The target is the carboxysome shell vertex protein CcmL from Thermosynechococcus vestitus.

Target sequence: MKIARVCGTVTSTQKEDTLTGVKFLVLQYLGEDGEFLPDYEVAADTVGAGQDEWVLVSRGSAARHIINGTDKPIDAAVVAIIDTVSRDNYLLYSKRTQY

Starting minibinder: QKYAKKSAVRRVAADFVEAVRRFFGISQSDPVILTIRREPLRDPNLARYHLAVRGERGWEIRARVLVLLN

Structure prediction before any mutation:
Amino acid sequence: MKIARVCGTVTSTQKEDTLTGVKFLVLQYLGEDGEFLPDYEVAADTVGAGQDEWVLVSRGSAARHIINGTDKPIDAAVVAIIDTVSRDNYLLYSKRTQY
Amino acid sequence: QKYAKKSAVRRVAADFVEAVRRFFGISQSDPVILTIRREPLRDPNLARYHLAVRGERGWEIRARVLVLLN
């Protein structure tokens, strides 16, 4: 699994995607210490993640199992929303406050 | 979508710990404390689990998992 930031949504899924109702997000993967990587992927949202939130992403056959019934070439699913990341009383990330 | 049971929550929590260790470069030999708290939702078929992983060097990560009950 990897950590990513939600950097957008797939516009058509905001209108219900009449076949599945599954919402899709554009993710940017994070590296060590929160570095944003030039790695983007579309993932199914199973948890209601919003813009700029950090998320835990499942990929591969486990993600396809979670996605359920989509014909789209989507191999990733968002499975958790990260609320805070801190070290020694220093916030690196908070869903309430972005640095 | 399959129902996430306690074992499924533990699987997500274990994977979360691994992702955190990679993110911070935390040694496998460093101890961590994992806590899990269930929050019931208005929809009785859903629950939210709050995960927290904390280590000795004062780092902590908190996350939420949405679980479909029954």
């Amino acid at each position: 699994m990897k950590i990513a930031r939600v950097c957008g949504t797939v516009t058509s899924t905001q209108k219900e995607d009449t076949l599945t109702g599954v919402k899709f997000l554009v993710l940017q993967y994070l590296g060590e210490d929160g570095e944003f990587l030039p790695d983007y992927e579309v993932a199914a949202d199973t948890v209601g993640a919003g813009q700029d939130e950090w998320v835990l992403v499942s990929r591969g056959s486990a993600a396809r199992h979670i996605i359920n019934g989509t014909d789209k070439p989507i191999d990733a699913a968002v499975v958790a929303i990260i609320d805070t990341v801190s070290r020694d009383n220093y916030l690196l990330y908070s869903k309430r406050t972005q640095y | 979508q399959k129902y996430a049971k306690k074992s499924a929550v533990r699987r997500v929590a274990a994977d979360f710990v691994e992702a955190v260790r990679r993110f911070f470069g935390i040694s496998q030999s460093d101890p961590v404390i994992l806590t899990i708290r269930r929050e019931p939702l208005r929809d009785p078929n859903l629950a939210r689990y709050h995960l927290a992983v904390r280590g000795e060097r004062g780092w902590e990560i908190r996350a939420r998992v949405l679980v479909l009950l029954n």

Every structure and outcome here is a computed prediction, not a measurement.

The first mutant combines A4→V and A63→V. In the starting binder, our initial baseline, loop residue A4 has no stable target contact, while A63 on strand 3 rests against the target's I82. Predicted binding favors the baseline by a wide margin. The mutant cannot be placed reliably on the target, so there are no contacts to explain the loss, and neither substitution can be blamed alone.

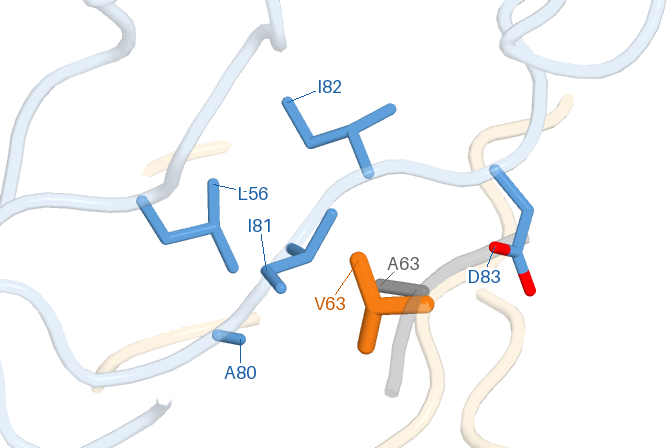
A63→V beside target L56, A80, I81, I82 and D83, with the old side chain gray, the new one orange and target residues blue. The close-ups each come from a single predicted structure, whose polar contacts are dashed; a bond that most other predictions lack is treated as absent in the text.

W59→E replaces a strand 3 tryptophan that lies against target R87. It raises predicted binding sharply and becomes the baseline. The glutamate only grazes target S86, R87 and D88, while binder F23 gains contact with target V85. A negative charge near R87 plausibly suits this spot better than a bulky ring, although no salt bridge appears.

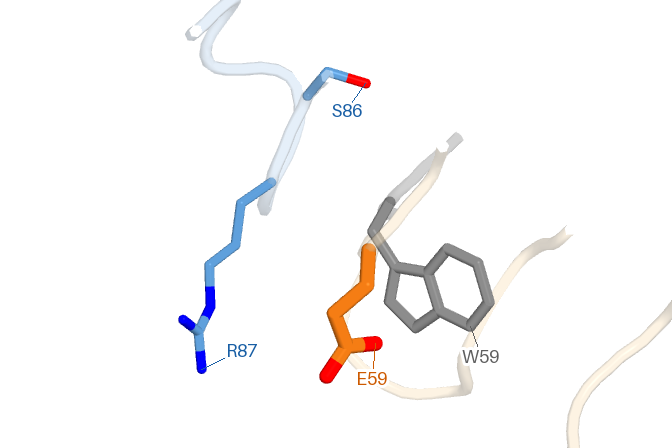
W59→E beside target S86 and R87.

Next, K2→L is paired with A63→G. Loop residue K2 has no settled partner in this baseline, and A63 still meets target I82. The pair comes out better in the prediction, and both are carried forward. L2 nestles against target V22, T46 and I66, whereas G63 hardly reaches the target. On binder helix 1, V12, F16 and A19 pick up target V79, I82 and I3, respectively. Burying the leucine may drive the gain, but this comparison cannot separate the substitutions.

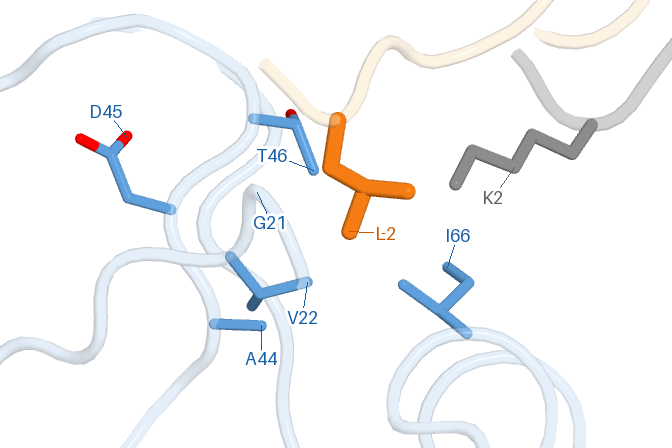
K2→L near target V22, T46 and I66, with the old binder laid onto the new pose.

G63→V adds a branched side chain where the glycine only skims target I81, I82 and D83. Predicted binding is judged equivalent, so glycine stays. The valine contacts target L56, A80 and I82, and the binder's N-terminus gains packing, but the helix contacts just acquired disappear. These changes may cancel out.

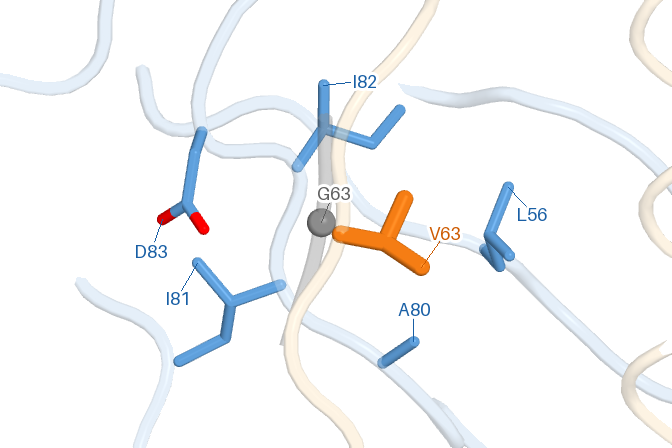
G63→V among target L56, A80, I81, I82 and D83.

L2→H with G58→N changes both the leucine lying on target V22, T46 and I66 and a strand 3 glycine whose backbone hydrogen-bonds to that of target D88. The predicted advantage goes to the baseline. N58 keeps the backbone bond, but H2 finds no lasting partner, and the same helix contacts are lost. The more polar histidine probably suits the leucine's patch poorly, though N58 could contribute.

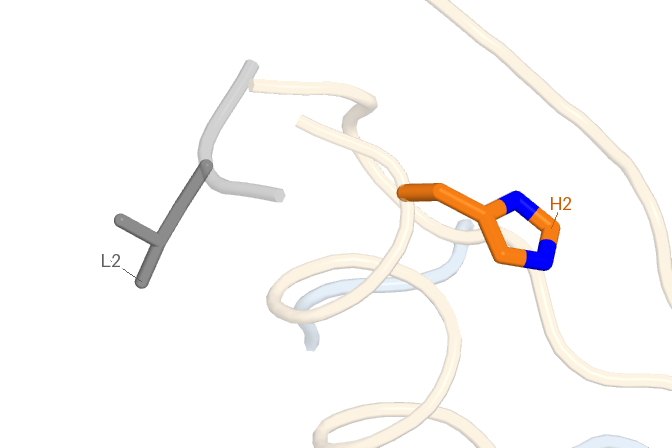
L2→H, with the old binder laid onto the new pose and no target residue close enough to draw.

L2→Y alone puts an aromatic ring in place of that same leucine. This lowers predicted binding, so L2 stays. The tyrosine hydrogen-bonds to the backbone of target G21 but gives up the leucine's packing, and the helix contacts rearrange again. The patch seems to prefer an aliphatic side chain to a ring with polar atoms.

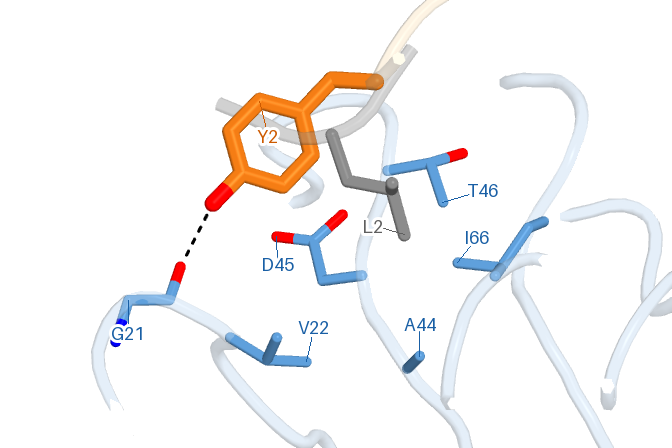
L2→Y near target G21, V22, T46 and I66.

L66→S shortens a strand 3 residue that only brushes target T46 and V47. Against the baseline, the computed result is far worse. The serine retains a faint contact with T46, while binder L2, F16 and A19 lose target T46, I82 and I3, respectively. L66's own light contacts do not explain so large a drop; it may support the binder's fold or neighboring packing.

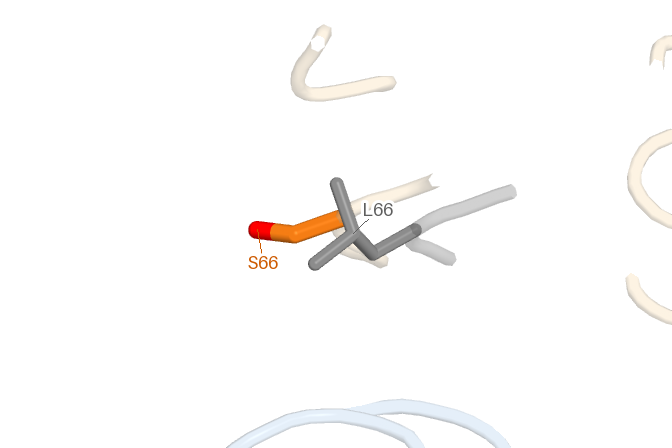
L66→S, with no target residue close enough to draw.

E59→Q removes the charge from the glutamate that lightly meets target S86 and R87. Its modelled binding is judged worse, and E59 is kept. Glutamine makes similarly faint contacts, now including target D88. Since the side chains are nearly the same size, this supports an attraction between glutamate and R87, though contacts also shift elsewhere.

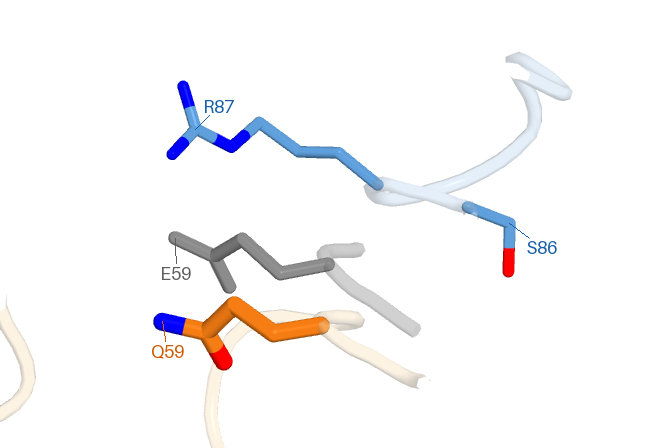
E59→Q beside target S86 and R87.

R64→F replaces a strand 3 arginine that pairs with the backbone of target I81, lies against I81 and D83, and forms a salt bridge with D83 close to the target's positive K95. Predicted binding is a tie, so R64 remains. Phenylalanine preserves the backbone bond and the packing. Losing the salt bridge may be offset by relief from the repulsion with K95.

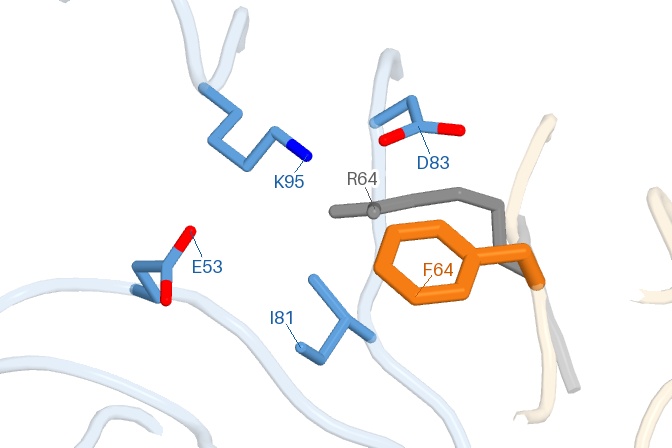
R64→F among target E53, I81, D83 and K95.

F23→N comes together with R62→H. On helix 1, F23 contacts target D33, G34, W54 and V85 and shares a backbone hydrogen bond with D33; on strand 3, R62 pairs with the backbone of target D83 and T84. Together the substitutions lower predicted binding steeply. The pose shifts, and N23 is left touching only target I3, while H62 keeps the backbone pairing. Lost hydrophobic bulk at position 23 is a likely cause, but it is not isolated.

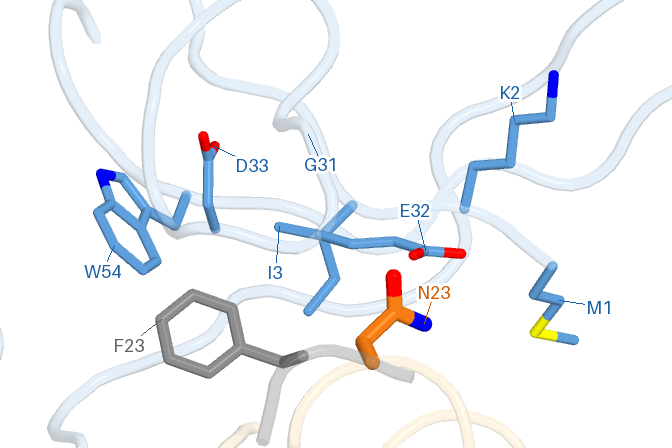
F23→N near target I3, D33 and W54.

F23→I swaps that same ring for a smaller, still hydrophobic side chain. The prediction comes back equivalent, leaving the baseline unchanged. Isoleucine sits against target I3 and V85, without the backbone bond to D33. Apparently neither that bond nor aromaticity is essential if nonpolar packing remains.

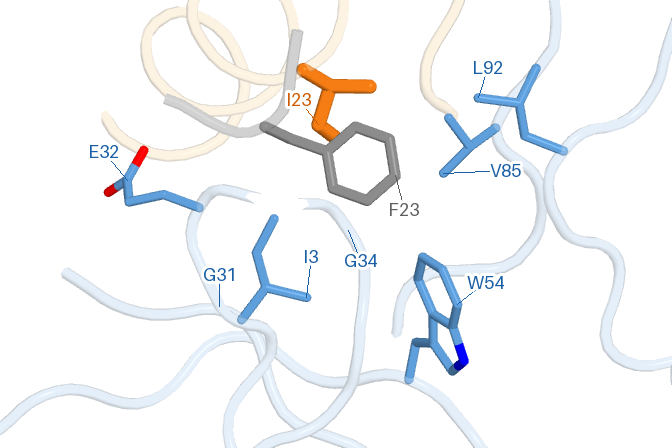
F23→I near target I3, G34, W54 and V85.

V65→M lengthens a strand 3 side chain at the fringe of target V79 and A80. Its predicted binding is judged better, making it the baseline. Methionine touches those residues just as lightly, so direct contact does not explain the gain. Elsewhere, binder Y3 and K5 form backbone hydrogen bonds with target N68 and I66, respectively, and K5 meets target I67, while L2 leaves target T46. The benefit may come indirectly, through a reseated N-terminal loop.

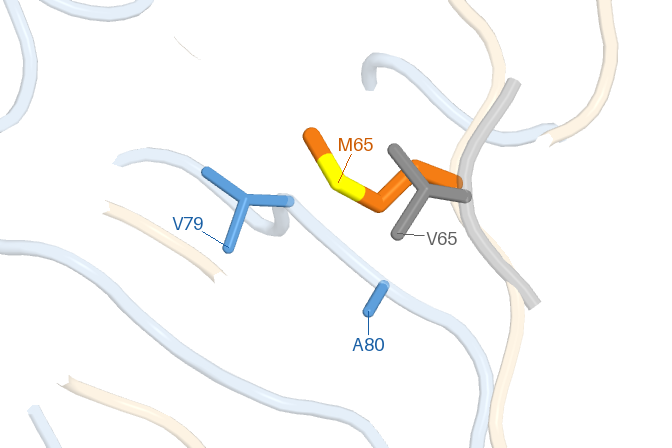
V65→M beside target V79 and A80.

G63→V is now tried with M65 present, the glycine again scarcely touching target I81, I82 and D83. The predicted advantage goes to the mutant, which becomes the baseline. As before, valine reaches target L56, A80 and I82, but the losses differ: binder F23 leaves target W54, and binder I61 leaves target I82. Filling this hydrophobic site seems to pay only in the right surroundings, since the same substitution tied with V65 present.

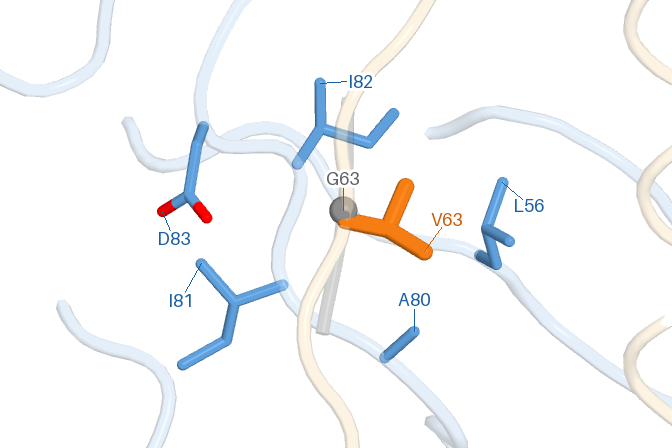
G63→V among target L56, A80, I81, I82 and D83.

A8→H and R22→Y both change helix 1, where A8 touches target I66 and R22 hydrogen-bonds to the backbone of target M1. They keep predicted binding steady, and neither is retained. H8 holds on to I66 and adds a hydrogen bond to the backbone of target H65, while Y22 trades the M1 bond for contact with target E32. Binder Y3 and K5 lose hydrogen bonds to target N68 and H65, perhaps offsetting the gains.

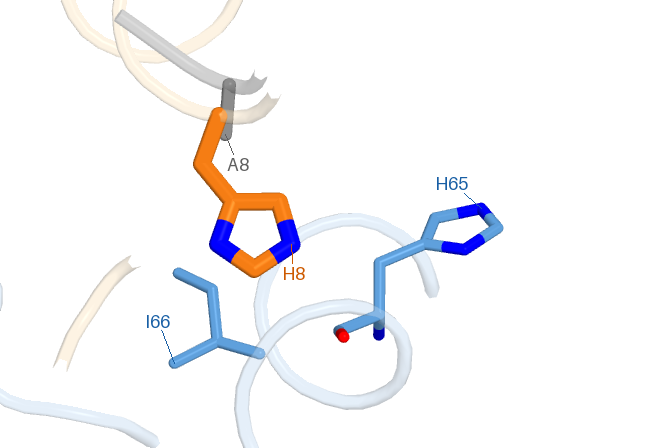
A8→H beside target H65 and I66.

The best design overall carries K2→L, W59→E, A63→V and V65→M. Its interface is modelled confidently, and its predicted binding is far better than the start's.

Final sequence: QLYAKKSAVRRVAADFVEAVRRFFGISQSDPVILTIRREPLRDPNLARYHLAVRGERGEEIRVRMLVLLN

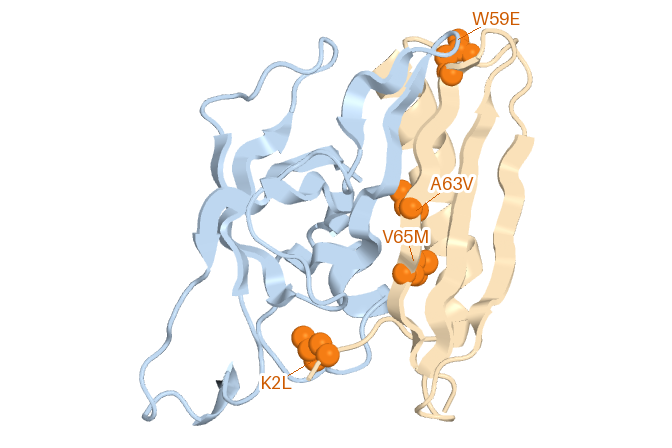
The final complex, with the target pale blue, the binder pale orange and side chains that differ from the start as orange spheres.

Against CcmL, the predictions favor a binder strand whose positions 58, 60, 62 and 64 pair with the target backbone between I81 and D88. Along it, they favor glutamate at 59 near target R87, leucine at 66, methionine at 65 and, with that methionine, valine at 63 facing target L56, A80 and I82. Position 64 accepts arginine or phenylalanine. Away from the strand, they favor leucine at binder position 2 beside target V22, and phenylalanine or isoleucine at 23 against target V85.

The predictions argue against tryptophan or glutamine at 59, tyrosine at 2 and serine at 66. Histidine at 2, valine at 4 and asparagine at 23 are also suspect, though each was tested only alongside another substitution.